# Substitutions in a minibinder against a Rap1a immunity protein

The starting design was a helical minibinder of 65 residues. Its target was a Rap1a immunity protein domain-containing protein from Pseudomonadota, possibly represented here by a single domain. All structures and binding effects below were predicted by computation, and none was measured in a laboratory.

Target sequence: MNPSHRLLCALALPWLLLPAAAAANDFPTAERVIYVQECMRTHPGPHFEMINKCSCAVDAMASEVPFDDYVGMTTVVNAMSIGGERGGALRDNESVKPQIKRYRELETKVHKACFINDSK

Starting design: SKYTKQDDLNMTDEEFLAVLKLYIKYRAAQHKNGDEEEVEAMFTDEQLELIFLFGEFLAYFGQNQ

The predicted pose of the binder on its target:
């Protein structure tokens, strides 16, 4: 028996037993939880169904954009949703409009992919 | 108690947009660097006051949506 043959088999087994490394998207857990809670608030439905669908949506977002881009988009959108005349004027601003558009398109895409709608 | 609007910050629209951009920069630095003292050293004391004020404003609005 070749001793190098035994070493090769031993090395292969540890690789098969290694846990899958956590996927390194850079969304912090707290931020994912915040997204899911707001998504469930704005899309009412059975709790188990909606927690899974909203988790699907934030996972899809995290796979498409870096967290810093997500923060930029969501901060702008949240500030614009305050309402009143200031919200409207800021939505028309050329330095923020692309972020609003990018987020709306991203959210529509992931909601569609995760079967989130207003039917409930 | 109908004053949940951003005019409570006593800012012009240009000032509000500038602080919004400043806040986004702070959040990006915070995520990139896990050391809060190093992050805060990147900003002036006046900028940090505006950053924290804006963060509290956004949190308050989120609670009342």
């Amino acid at each position: 028996m070749n001793p190098s043959h035994r070493l090769l088999c031993a090395l292969a087994l540890p690789w098969l037993l290694l846990p899958a490394a956590a996927a390194a998207n850079d969304f912090p857990t707290a931020e994912r939880v915040i997204y899911v809670q707001e998504c469930m608030r704005t899309h009412p439905g059975p709790h188990f169904e909606m927690i899974n669908k909203c988790s699907c949506a934030v996972d899809a977002m995290a796979s498409e954009v870096p967290f810093d881009d997500y923060v930029g988009m969501t901060t702008v959108v949240n500030a614009m949703s305050i309402g009143g005349e200031r919200g409207g004027a800021l939505r028309d601003n050329e330095s923020v409009k692309p972020q609003i558009k990018r987020y709306r398109e991203l959210e529509t895409k992931v909601h569609k992919a995760c079967f989130i709608n207003d039917s409930k | 108690s109908k004053y949940t609007k951003q005019d409570d910050l006593n800012m012009t629209d240009e000032e509000f947009l500038a602080v919004l951009k400043l806040y986004i920069k702070y959040r990006a630095a915070q995520h990139k660097n896990g050391d809060e003292e190093e992050v805060e050293a990147m900003f002036t004391d006046e900028q940090l006051e505006l950053i924290f004020l804006f963060g509290e404003f956004l949190a308050y609005f989120g609670q009342n949506q």

The binder laid helices 2 and 4 against a largely nonpolar target surface that included Thr75, Val76, Ala79, Ile82 and Leu90. Around it, binder Asp13 and Arg27 formed salt bridges with target Arg86 and Glu31, respectively. Each variant was built on the working design, the best one up to that point, and compared with it.

## Phe61Tyr

Phe61, in binder helix 4, rested against target Ser81 and Ile82. The binder with Phe61Tyr roughly matched the starting design in predicted binding and was not kept. Tyr61 retained only the Ile82 contact, so the added hydroxyl seemed tolerated without offering a gain.

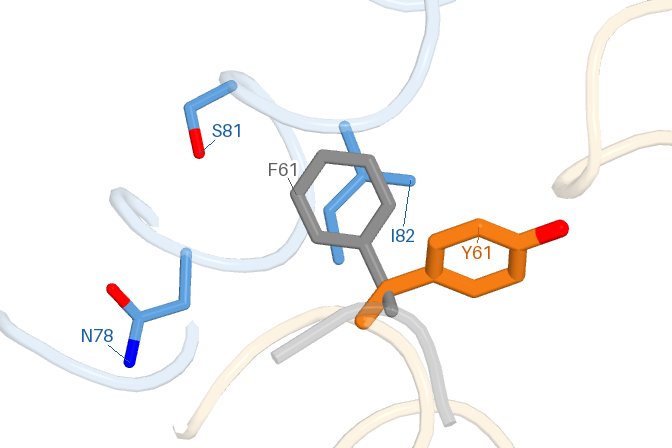
Phe61Tyr, with the old side chain in gray, the new one in orange, and target Asn78, Ser81 and Ile82 in blue. Only one of the repeated predictions is pictured each time, with dashes for its possible hydrogen bonds; some don't hold up in repeat predictions, and the text doesn't count them.

## Phe57Leu

Phe57, also in helix 4, touched target Ile82. Phe57Leu greatly strengthened the modelled association and entered the working design. Leu57 kept that contact, and neighboring binder Leu58 now reached Ile82 too. The smaller side chain may have let the helix settle closer.

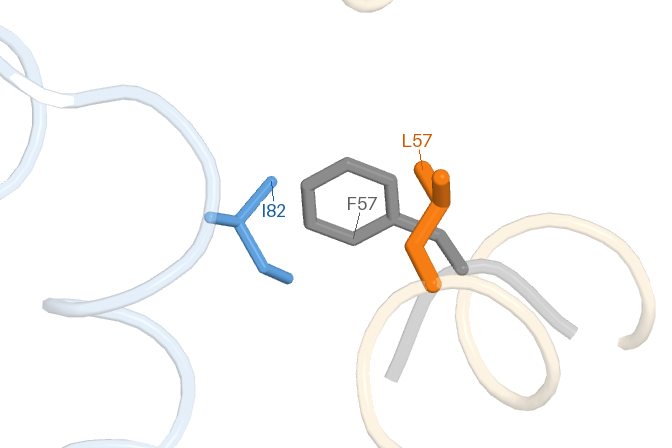
Phe57Leu beside target Ile82.

## Leu20Val and Leu58Phe

Leu20 in helix 2 contacted target Val76 and Leu90, while Leu58 in helix 4 met target Asn78, Ala79 and Ile82. This variant's predicted affinity decreased sharply. Val20 only grazed the target, and Phe58 kept just Ile82. Valine may have been too short or the ring too bulky, but their effects were not separated.

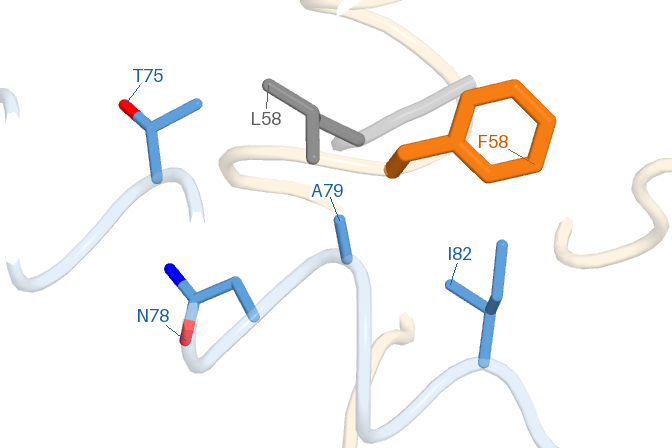
Leu58Phe with target Thr75, Asn78, Ala79 and Ile82.

## Leu20Glu and Asn64Asp

Leu20 lay against target Val76 and Leu90, whereas Asn64, at the end of helix 4, had no stable contact. The computed result for the pair was far worse. The binder could not be placed reliably, plausibly because a carboxylate at position 20 was costly to bury among nonpolar groups.

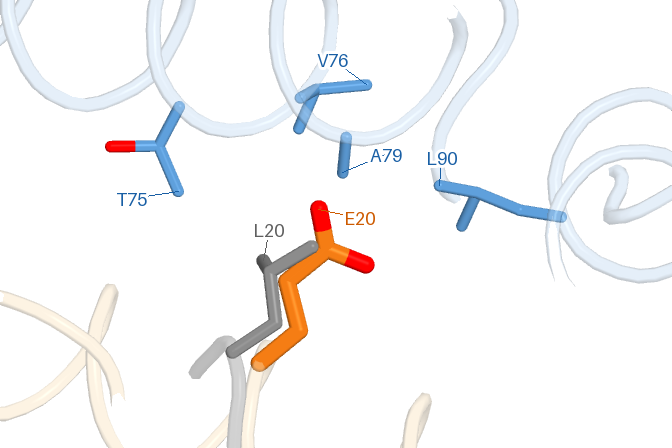
Leu20Glu with target Thr75, Val76, Ala79 and Leu90.

## Arg27Leu and Gln63Glu

Arg27 in helix 2 paired with target Glu31 and touched Val71, and Gln63 in helix 4 brushed target Arg41. The binder with both substitutions was predicted to fall far short of the working design. Leu27 kept Val71 but lost the salt bridge, and binder Phe16, Leu20 and His31 also lost contacts. A new bridge from binder Lys32 to target Asp68 apparently did not compensate. Glu63 made no lasting contact.

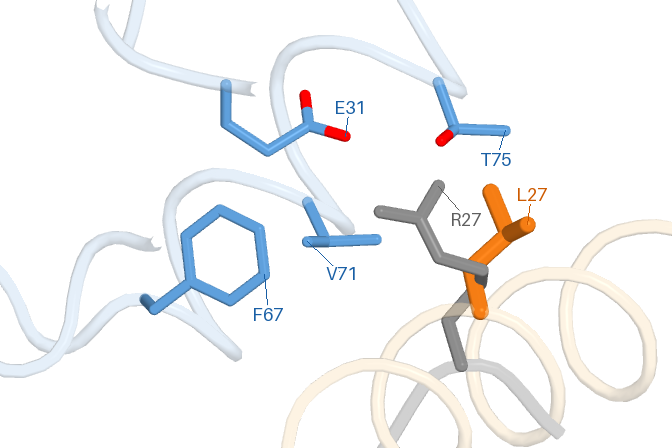
Arg27Leu with target Glu31, Phe67, Val71 and Thr75.

## Leu20Phe and Tyr23Met

In helix 2, Leu20 touched target Val76 and Leu90, and Tyr23 covered target Thr75. Together, these substitutions greatly weakened the predicted association. No dependable bound arrangement emerged. Crowding by Phe20 or loss of the Tyr23 ring could each have contributed.

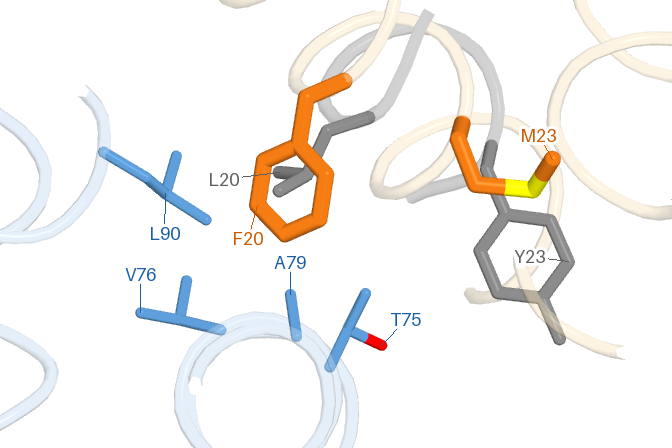
Leu20Phe and Tyr23Met with target Thr75, Val76, Ala79 and Leu90.

## Leu9His and Asp13Thr

Leu9 in helix 1 skimmed target Ile82, and Asp13 in helix 2 formed the salt bridge with target Arg86. The variant's computed affinity decreased. His9 had no stable contact, Thr13 only grazed the target, and binder Lys21 lost its hydrogen bond to target Ser95. The missing charge pair was a likely cause, though it was not isolated.

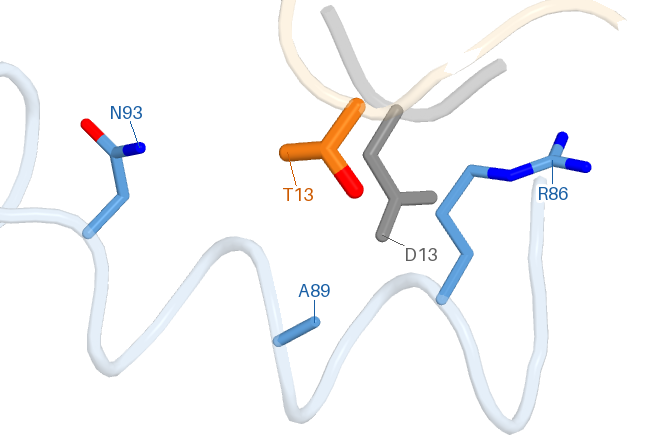
Asp13Thr with target Arg86, Ala89 and Asn93.

## Phe16Ala and Phe61Leu

Phe16 in helix 2 sat among target Ala79, Ile82, Arg86 and Leu90, and Phe61 touched target Ser81 and Ile82. The prediction for replacing both rings was far worse. The binder had no well-defined placement. Alanine probably left much of the space around position 16 empty, although Leu61 may have added to the loss.

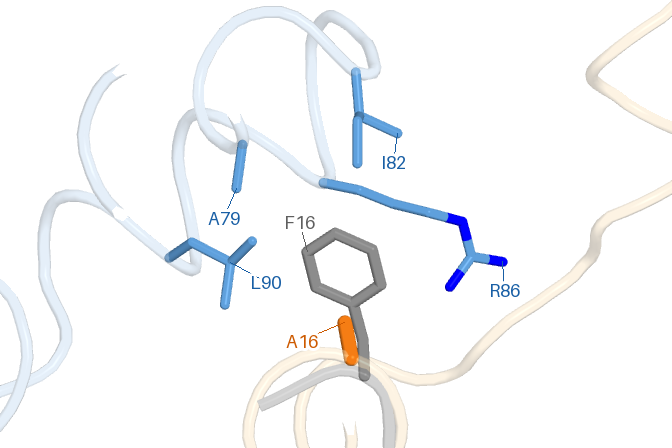
Phe16Ala with target Ala79, Ile82, Arg86 and Leu90.

## Lys5His and Arg27Leu

Lys5 in helix 1 had no persistent contact, while Arg27 engaged target Glu31 and Val71. In the model, this binder underperformed the working design by a wide margin. His5 remained unengaged and Leu27 held only Val71. Binder Phe16, Leu20 and His31 lost the same contacts as in the earlier Arg27Leu variant, suggesting that the salt bridge helped position helix 2.

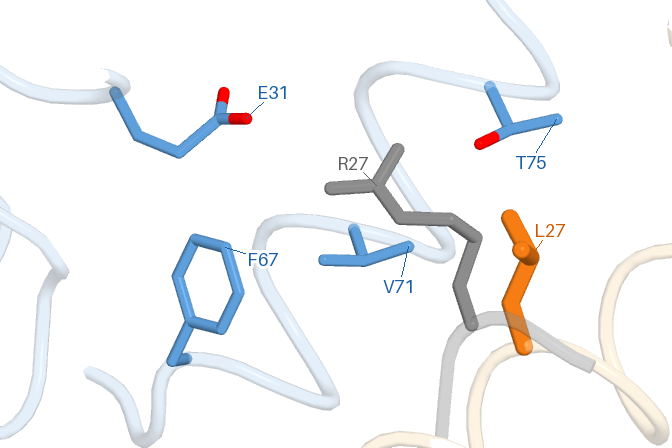
Arg27Leu beside target Glu31, Phe67, Val71 and Thr75.

## Lys5Asn and Phe16Asp

Lys5 lacked a steady partner, and Phe16 contacted target Ala79, Ile82, Arg86 and Leu90. These substitutions severely weakened the modelled association. No reliable complex was obtained. Even with Arg86 nearby, a small charged side chain was probably a poor replacement for a broad nonpolar ring.

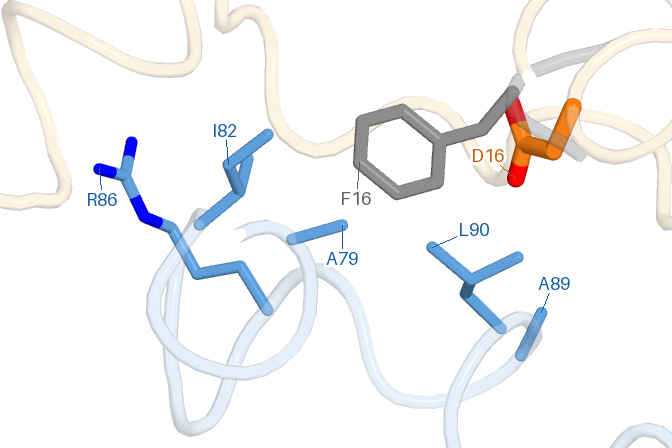
Phe16Asp with target Ala79, Ile82, Arg86, Ala89 and Leu90.

## Leu58Arg and Asn64Arg

Leu58 lay against target Asn78, Ala79 and Ile82, while Asn64 made no regular contact. Predicted affinity fell steeply, and the binder's position became uncertain. A long, charged side chain at the closely packed position 58 was the likelier cause.

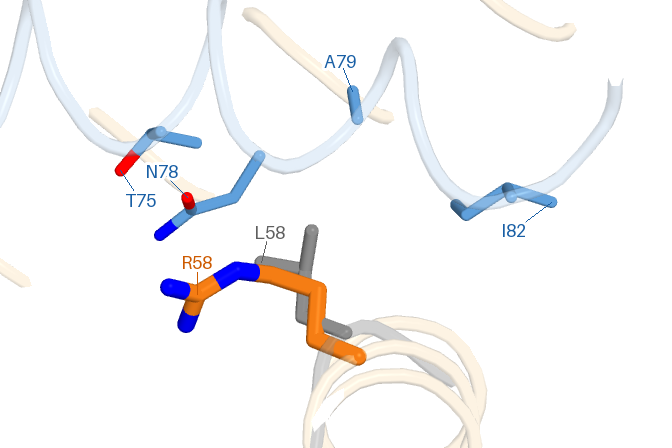
Leu58Arg with target Thr75, Asn78, Ala79 and Ile82.

## His31Asn and Phe54Ile

His31 in helix 2 touched target Asp26 and Phe67 and hydrogen-bonded to Asp68. Phe54 in helix 4 met target Ile82. The computed outcome for the pair was worse. Asn31 kept Phe67 and the hydrogen bond but lost Asp26, and Ile54 had no stable contact. Either smaller side chain may have covered too little of the target.

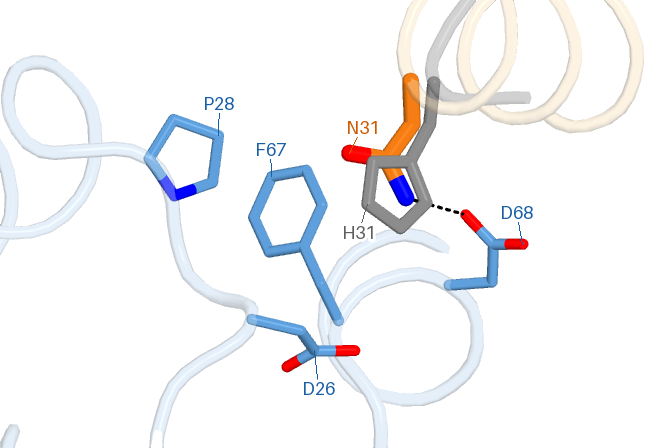
His31Asn with target Asp26, Pro28, Phe67 and Asp68.

## Leu58Met and Phe61Tyr

Leu58 contacted target Asn78, Ala79 and Ile82, and Phe61 contacted target Ser81 and Ile82. The resulting binder was predicted to underperform the working design. Met58 added target Thr75 to leucine's contacts, while Tyr61 lost Ser81. Since Phe61Tyr alone had been neutral, methionine was the likelier cause, though its contacts did not explain the decline.

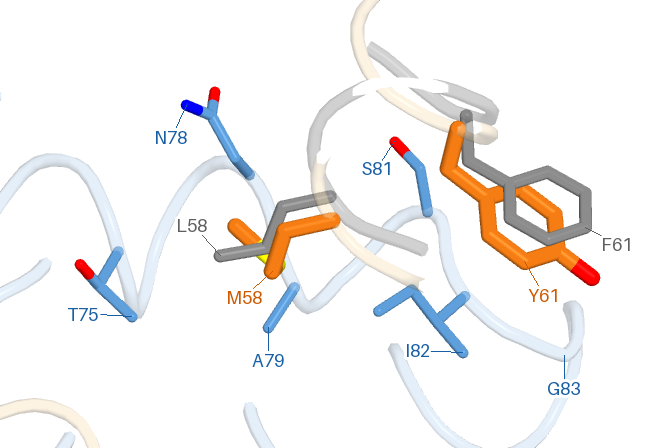
Leu58Met and Phe61Tyr with target Thr75, Asn78, Ala79, Ser81 and Ile82.

## Leu20Ile and Phe61Tyr

Leu20 touched target Val76 and Leu90, and Phe61 lay on target Ser81 and Ile82. The two substitutions strengthened the predicted association, and both were carried forward. Ile20 contacted target Ala79 and Leu90, Tyr61 kept both partners, and binder Phe54 gained target Thr75, although the bond from binder Lys21 to target Ser95 was lost. Isoleucine may have fitted better by changing shape while preserving size. Phe61Tyr had been tested alone only in the starting design, so a contribution from it remained possible.

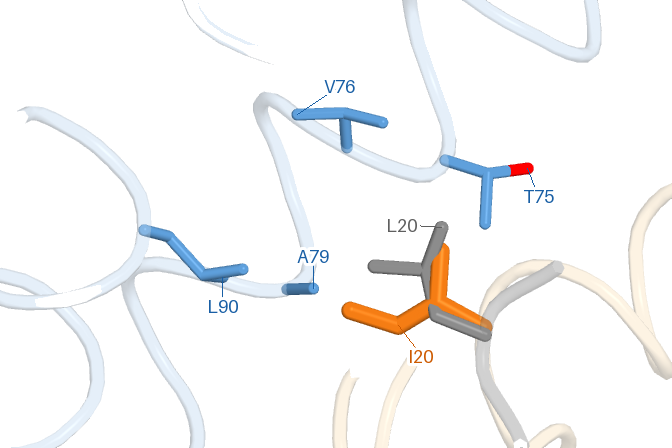
Leu20Ile with target Thr75, Val76, Ala79 and Leu90.

## Arg27Tyr

Arg27 bridged to target Glu31 and leaned on Val71. The Arg27Tyr variant's modelled affinity decreased greatly. Tyr27 touched both residues and hydrogen-bonded to Glu31, but binder His31 lost its hydrogen bond to target Asp68. This single substitution suggested that a neutral hydrogen bond could not replace the charge pair.

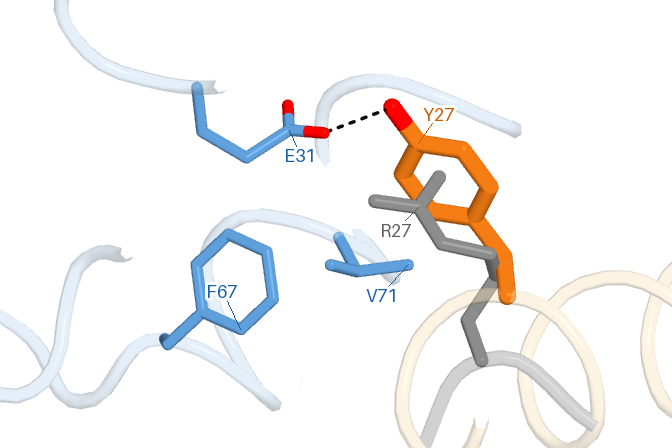
Arg27Tyr with target Glu31, Phe67 and Val71.

## Met11Gly and Thr12Val

In the loop before helix 2, Met11 made a backbone hydrogen bond to target Arg86, which Thr12 touched lightly. The prediction showed essentially no difference, and the working design was unchanged. Gly11 lost the bond while Val12 settled against Arg86, so the changes may have offset each other.

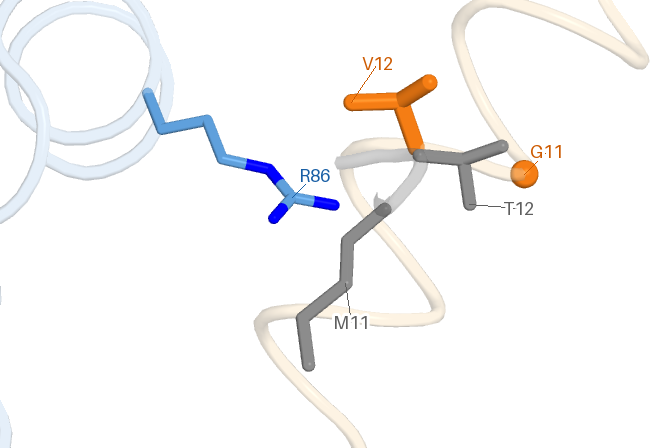
Met11Gly and Thr12Val beside target Arg86.

## Asp8Val and Gly62Val

Asp8 in helix 1 had no stable contact, and Gly62 in helix 4 only grazed target Glu38. The binder with both valines was predicted to outbind the working design by a large margin and replaced it. Val8 made a backbone hydrogen bond to target Arg86, Val62 rested on target Asn78, and binder Gln65 gained a hydrogen bond to target Ser81. Added packing at position 62 and a repositioned backbone at position 8 could both have helped.

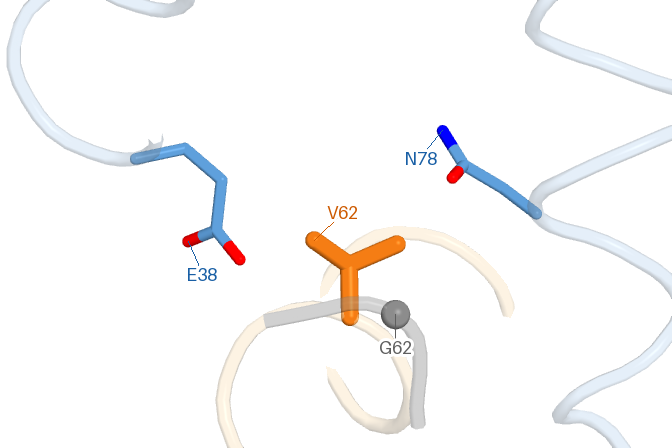
Gly62Val with target Glu38 and Asn78.

## The resulting design and what the target favored

The best design carried Asp8Val, Leu20Ile, Phe57Leu, Phe61Tyr and Gly62Val. Its predicted binding was far better than that of the start, and its interface was modelled with confidence.

Final design: SKYTKQDVLNMTDEEFLAVIKLYIKYRAAQHKNGDEEEVEAMFTDEQLELIFLFGELLAYYVQNQ

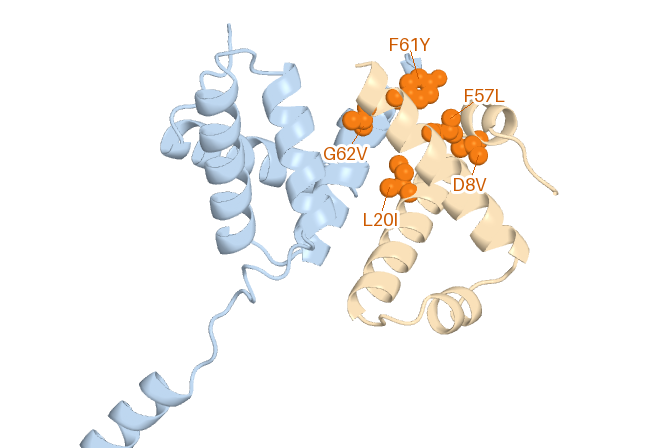
The final complex, with the target in pale blue, the binder in pale orange, and side chains that differ from the start as orange spheres.

The predictions favored a closely fitted nonpolar core over target Ala79, Ile82 and Leu90, with an aromatic ring at binder position 16, isoleucine at 20 and leucine at 58. Leucine was preferred to phenylalanine at 57, although it had no steady target contact in the final complex. Binder Tyr23, Ile24, Phe54 and Val62 extended the packing, and position 61 accepted phenylalanine or tyrosine. At the rim, the models favored binder Arg27 opposite target Glu31, binder His31 beside target Asp68, and binder Asp13 with nearby backbone groups around target Arg86.

The changes to avoid, on these predictions, were charge at binder positions 16, 20 or 58, a small residue at 16, a smaller or bulkier one at 20, phenylalanine or methionine at 58, and loss of either salt bridge. Of these cautions, only the one for Arg27 was supported by a substitution tested alone.